The target is a TetR family transcriptional regulator from Cyanobacteriota.

Target sequence: MNPVTTVARTKSEKVKNTKQERDAEATQSAILAAAEEEFAQHGFTAARTEAIAAKTGVAKSMIYYYFKDKEGLYQEVLERSHTELLQTIQQLQLEHLSAEVALERFLRALLDCVSRNPKLPTIMFHEAVQNQGKYYKRSSSVSIDTALIAILEQGVAEGIFRPLDPFQSAINIMGTCLFYFIGAGNIQQIPQGKRLLSKAMLEQHTTEAIALILAGVRQS

Starting binder: SALENEIFDALRAQLRRELPPGSSVDVDDFIAKLRKHVEDAIRTAEREGPTGGPRPPEQLDADLRQLAKPMEYDVNRAIEALRAAQ

All structures and binding outcomes here are computed predictions, and none has been measured.

## Trial 1: Y73L

Binder Tyr73, on helix 3, rests against target Gln20, Glu21 and Ala24. The Y73L variant's predicted engagement with the target fades sharply, and the edit is dropped. No reliable pose emerges, which suggests that the starting interface depends on the larger ring.

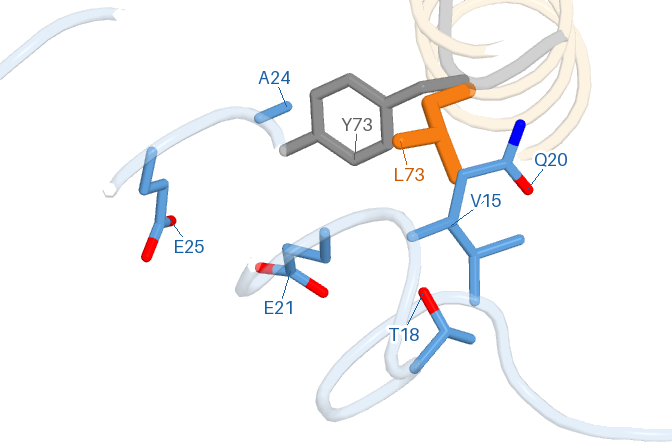
Y73L overlaid on the earlier pose near target Gln20, Glu21 and Ala24, with the old side chain gray, the new one orange and target residues blue. Only one of the repeated predictions is pictured each time, with dashes for its possible hydrogen bonds; a bond that most other predictions lack is treated as absent in the text.

## Trial 2: D74A+E80D

On helix 3, Asp74 contacts and hydrogen-bonds to target Tyr65, while Glu80 grazes target Val15. The variant outperforms the start in the prediction and becomes the current lead.

Ala74 brushes target Thr6, Val7 and Tyr65, and Asp80 has no stable partner. The binder shifts, so target Tyr65 gains a hydrogen bond with the backbone of binder Pro70 and loses its packing with binder Met71. Removing a carboxylate beside that ring may allow a better fit, but neither edit is tested alone.

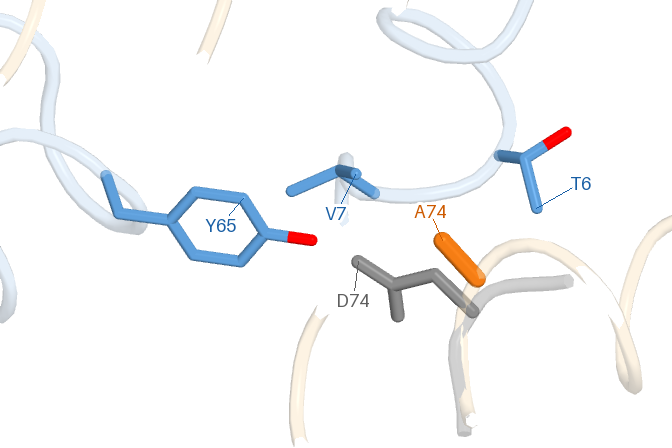
D74A near target Thr6, Val7 and Tyr65, with the old binder overlaid on the new pose.

## Trial 3: E48A

Glu48, on helix 2, lies against target Tyr64 and hydrogen-bonds to it, while its backbone bonds to target Lys60. According to the prediction, E48A makes the binder far worse at holding the target. Ala48 still touches Tyr64, but both hydrogen bonds disappear, so a long polar side chain probably matters here. Glu48 stays.

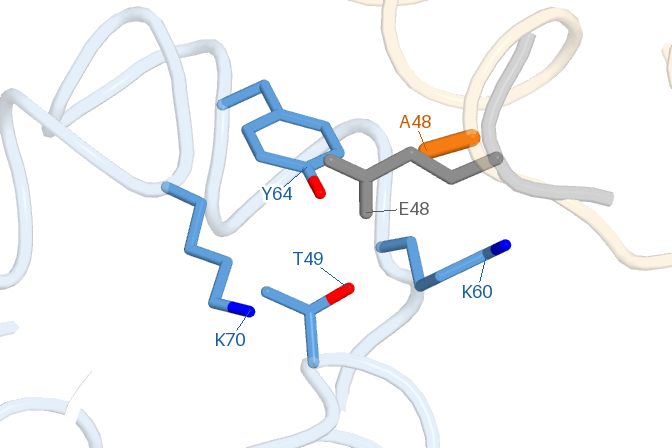
E48A beside target Thr49, Lys60, Tyr64 and Lys70.

## Trial 4: Y73L+R77Q

Tyr73 covers target Gln20, Glu21 and Ala24. A turn further along helix 3, Arg77 hydrogen-bonds to the target backbone at Thr6, Val7 and Ala8. With Y73L+R77Q, the binder is expected to bind about as tightly, and the current lead stands.

Leu73 retains target Gln20 and Glu21, and Gln77 hydrogen-bonds to that same glutamate. Either this bond or the edits from trial 2 could explain why leucine is now tolerated.

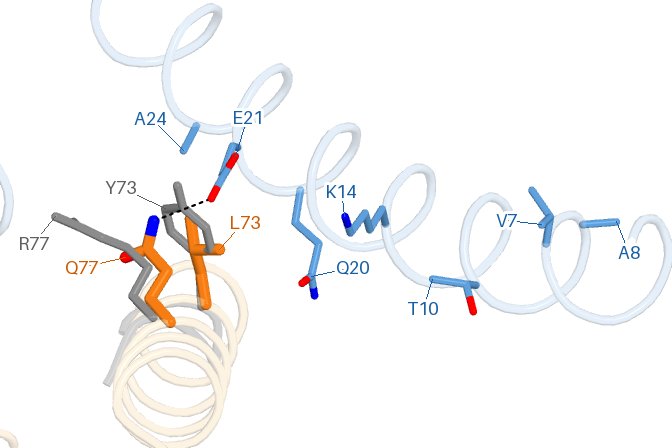
Y73L+R77Q near target Val7, Ala8, Gln20, Glu21 and Ala24.

## Trial 5: R55M

Arg55 sits in a binder loop, without lasting contact with the target. After R55M, predicted affinity increases, and the edit joins the current lead.

Met55 makes no lasting contact either. Binder Asp63 moves its packing from target Ser61 to Ala59, and binder Ala45 loses a backbone hydrogen bond to target Lys60. These changes do not readily explain the gain.

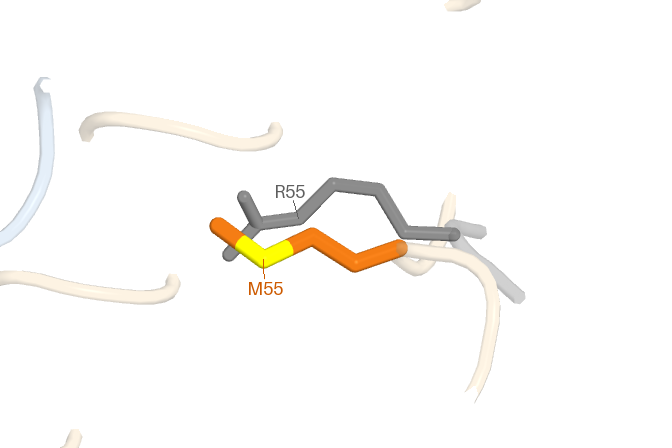
R55M, with no target residue close enough to draw.

## Trial 6: A45Y+E48S

On helix 2, Ala45 nestles among target Lys60, Ser61 and Tyr64, and the Glu48 side chain now hydrogen-bonds to target Thr49 and Tyr64. This variant's modelled engagement weakens, so neither edit is kept.

Tyr45 loses touch with target Ser61, and Ser48 bonds only to target Lys60. Extra bulk at 45 and shorter reach at 48 could both contribute.

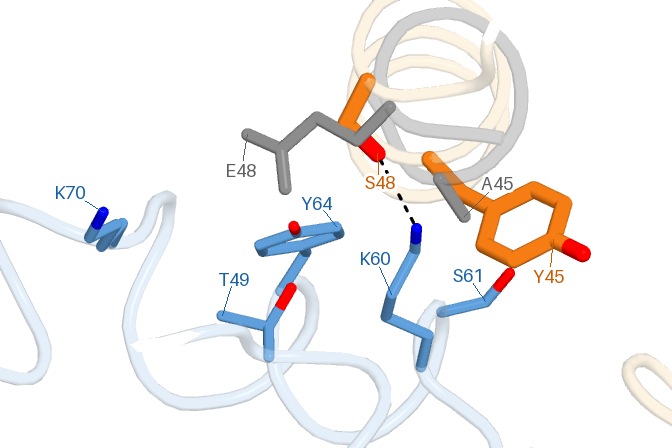
A45Y+E48S among target Thr49, Lys60, Ser61 and Tyr64.

## Trial 7: M71E

Met71, on helix 3, only skims target Tyr65. In the prediction, M71E underperforms the current lead by a wide margin and is discarded.

Glu71 finds no stable partner, the binder shifts, and its Phe30 leaves target Met1 and Pro3. An uncompensated charge may be costly here, or methionine may support the binder's own helical packing.

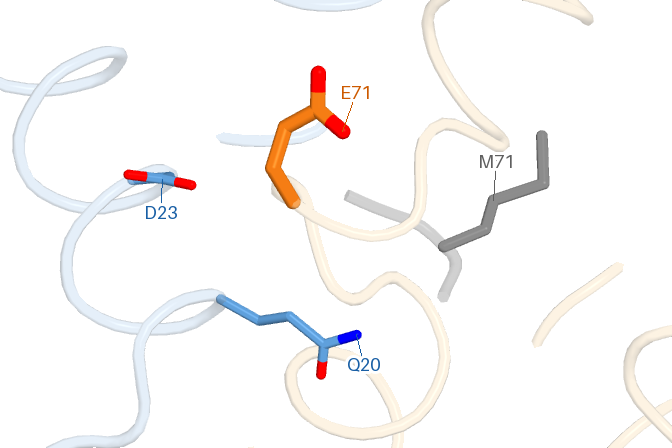
M71E near target Gln20 and Asp23, with the old binder overlaid on the new pose.

## Trial 8: D80K

Asp80, late in helix 3, lightly touches target Val15 and Lys16. With D80K, the binder is predicted to be no better or worse at holding the target, so Asp80 remains. Lys80 makes no persistent contact, and the tolerated charge reversal suggests a position facing mostly solvent.

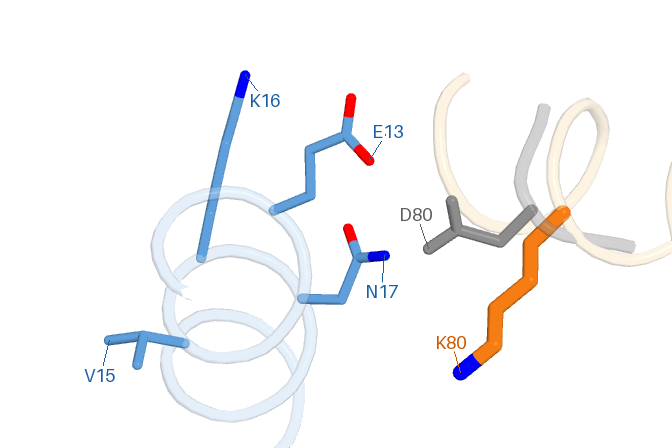
D80K near target Glu13, Val15, Lys16 and Asn17.

## Trial 9: P70D

Pro70, in helix 3, sits against target Met62 and Tyr65, its backbone hydrogen-bonded to the latter. With P70D, the binder is expected to bind much less tightly, and proline stays.

Asp70 keeps target Met62 and bonds to target Tyr66, but lets go of Tyr65. The pose moves, and binder Glu48 loses its bond to target Thr49. A compact nonpolar ring probably suits this hydrophobic patch better than a carboxylate does.

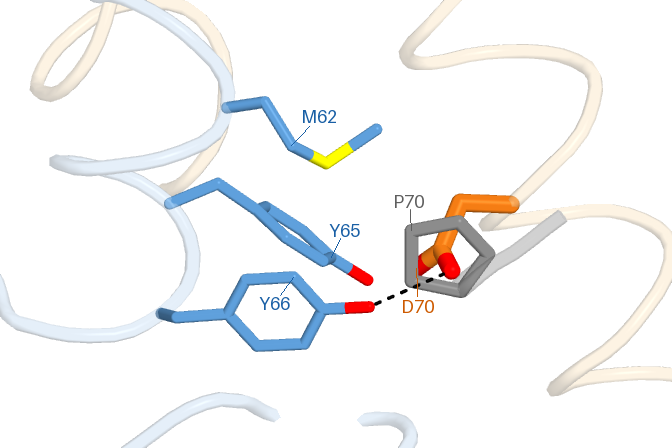
P70D beside target Met62, Tyr65 and Tyr66.

## Trial 10: Y73L

Tyr73 still contacts target Gln20, Glu21 and Ala24, and Y73L is now made alone on the current lead. Predicted affinity stays about where it was, and the edit is not carried forward.

Leu73 holds target Gln20 and Glu21, while binder Ala74 and Arg77 gain contacts with target Thr6 and Val7, respectively. Tolerance of leucine therefore does not require R77Q in this background. The edits retained since trial 1 apparently make the ring dispensable.

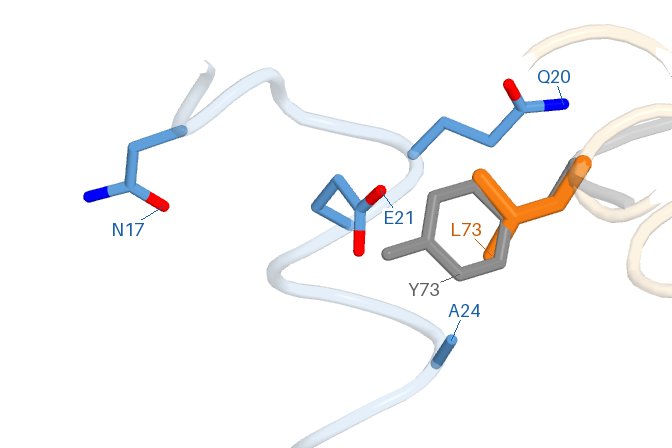
Y73L near target Asn17, Gln20, Glu21 and Ala24.

## Trial 11: F30L

Phe30, on helix 2, leans on Met1 and Pro3 in the target's N-terminal loop. The F30L variant's predicted engagement remains steady, leaving the current lead in place.

The binder shifts, Leu30 has no stable contact, and binder Leu34 and Ala78 also release that loop. Packing against this possibly mobile tail seems to be worth little.

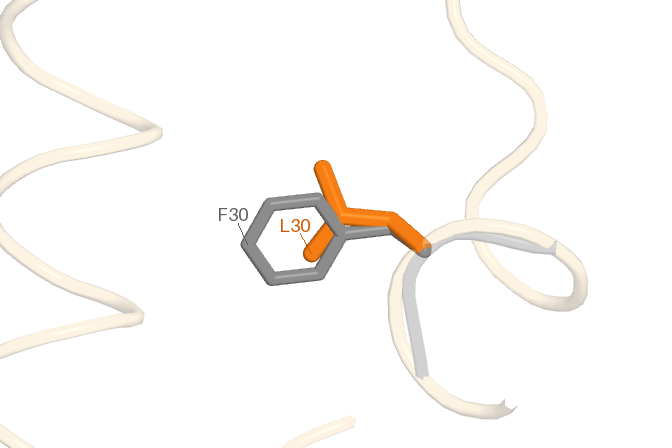
F30L, with the old binder overlaid on the new pose and no target residue close enough to draw.

## Trial 12: Q66N+P70F

On helix 3, Gln66 touches target Val58 and hydrogen-bonds to the backbone of target Ala59, while Pro70 meets target Met62 and Tyr65. The variant falls far short of the current lead in the prediction and is set aside.

In a shifted pose, Asn66 only grazes target Met62, and Phe70 contacts Met62 without Tyr65. The latter loss echoes P70D and hints that proline's shape matters, although shortening Gln66 may also hurt.

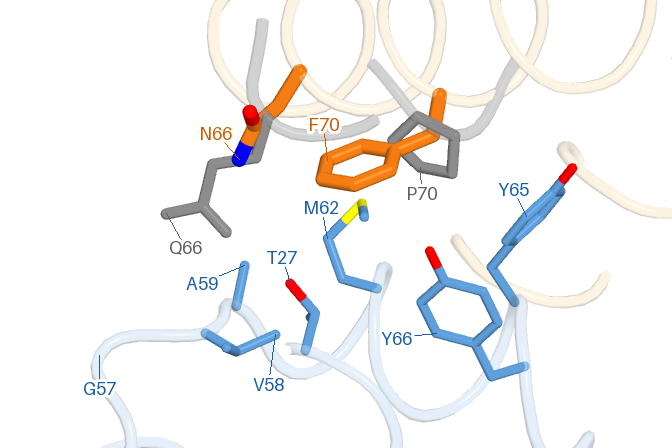
Q66N+P70F near target Val58, Ala59, Met62 and Tyr65.

## Trial 13: H37R

His37, on helix 2, contacts target Val4 and Tyr65 and hydrogen-bonds to that tyrosine's backbone. According to the prediction, H37R leaves the binder's hold essentially unchanged, so His37 stays. Arg37 loses Val4 but keeps both interactions with Tyr65, probably because it too offers a hydrogen-bond donor and a flat packing surface.

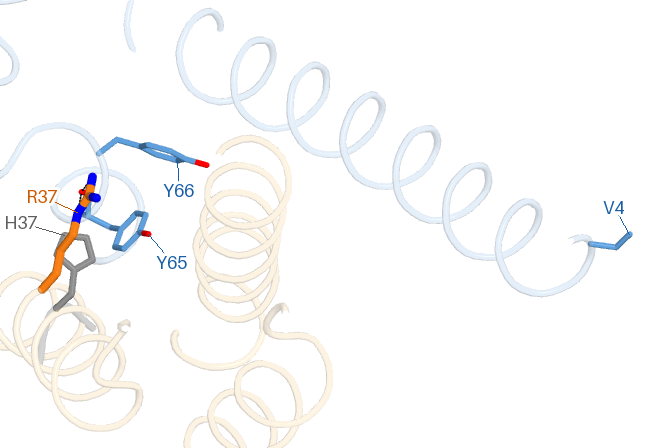
H37R beside target Val4, Tyr65 and Tyr66.

## Trial 14: L67R+Y73H

Leu67, on helix 3, fits among target Ser61, Met62 and Tyr65, and Tyr73 lies on target Gln20, Glu21 and Ala24. With L67R+Y73H, binding is expected to be far weaker, and both edits are dropped.

The binder cannot be placed reliably. Burying a charge in place of Leu67 is a plausible cause, but histidine's share is unknown.

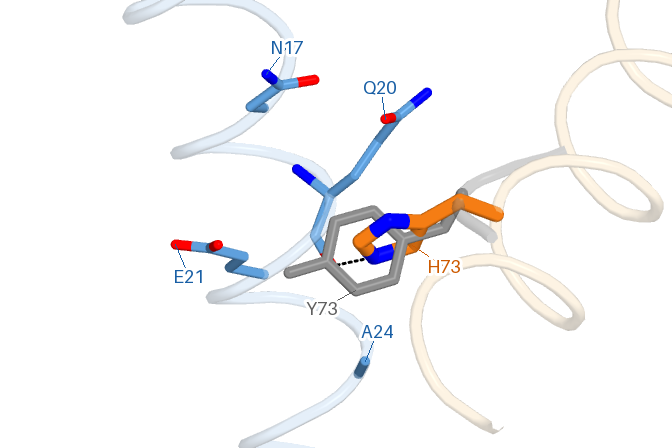
Y73H near target Asn17, Gln20, Glu21 and Ala24.

## Trial 15: A45Y

Binder Ala45, next to target Lys60, Ser61 and Tyr64, now changes alone. With A45Y, computed affinity decreases, so alanine is retained.

Tyr45 again loses target Ser61, and binder Glu48 loses its bond to target Thr49. Tyrosine is thus unfavorable even without E48S, probably because it crowds a close approach of helix 2.

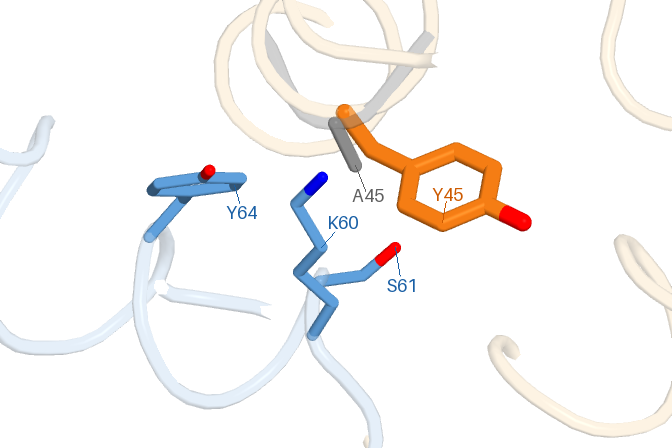
A45Y against target Lys60, Ser61 and Tyr64.

## Trial 16: L67R+L82F

Leu67 contacts target Ser61, Met62 and Tyr65, while Leu82, near the end of helix 3, touches target Met1. The variant's predicted engagement falls steeply, and the current lead stands.

No dependable pose is found. Both variants carrying Arg67 behave this way, which strengthens the case against that charge without isolating it.

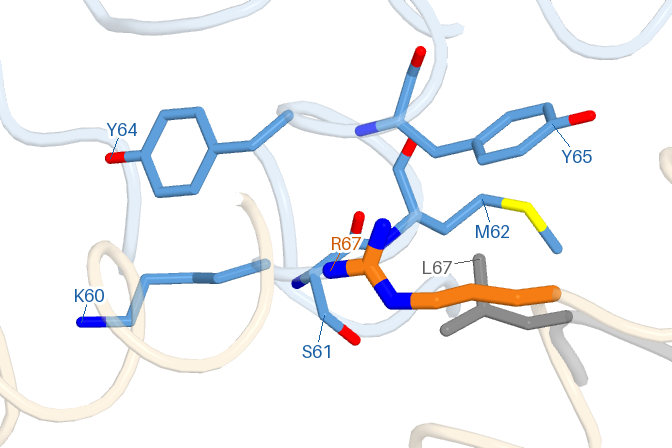
L67R overlaid on the earlier pose, near target Ser61, Met62 and Tyr65.

## Trial 17: A41E

Ala41, on helix 2, is tucked against target Tyr64 and Tyr65. In the prediction, A41E greatly underperforms the current lead and is not kept. The variant has no reliable pose, plausibly because there is too little room or water beside those rings for a glutamate.

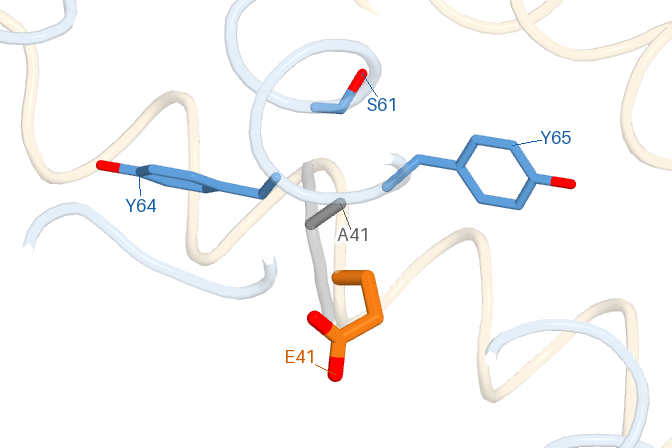
A41E beside target Ser61, Tyr64 and Tyr65.

## What the target wants

The best design is the trial 5 variant, carrying R55M+D74A+E80D. It is predicted to bind far better than the start, with a confidently modelled interface.

Final binder: SALENEIFDALRAQLRRELPPGSSVDVDDFIAKLRKHVEDAIRTAEREGPTGGPMPPEQLDADLRQLAKPMEYAVNRAIDALRAAQ

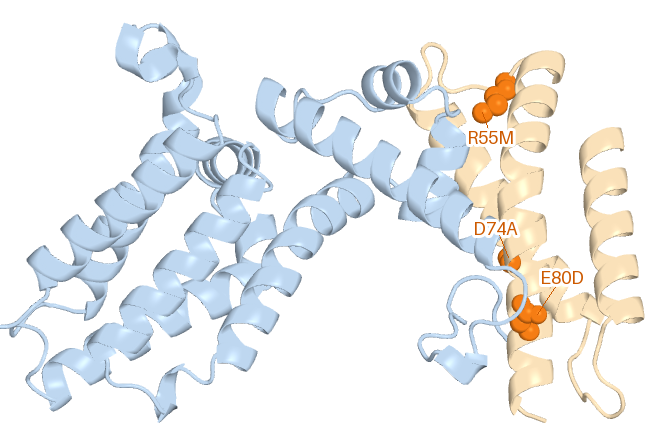
The final complex, with the target pale blue, the binder pale orange and the side chains changed by R55M+D74A+E80D as orange spheres.

The predictions favor a binder whose helices 2 and 3 fit closely around the target helix bearing Lys60, Ser61, Met62, Tyr64 and Tyr65. On helix 2, they prefer small side chains at 41 and 45, a long hydrogen-bonding glutamate at 48, and a donor that can also pack, histidine or arginine, at 37. On helix 3, they prefer proline at 70 and methionine at 71. Leu67, Gln66 and Ala74 also look favorable, though only on the evidence of paired edits. Methionine at loop position 55 helps for reasons the contacts leave open.

Binder positions 30 and 80 appear more forgiving, and 73 accepts leucine only in the improved backgrounds. The changes to avoid, by these predictions, are a negative charge at 41, 70 or 71, bulk at 45, a short side chain at 48, and probably arginine at 67 or a large ring at 70.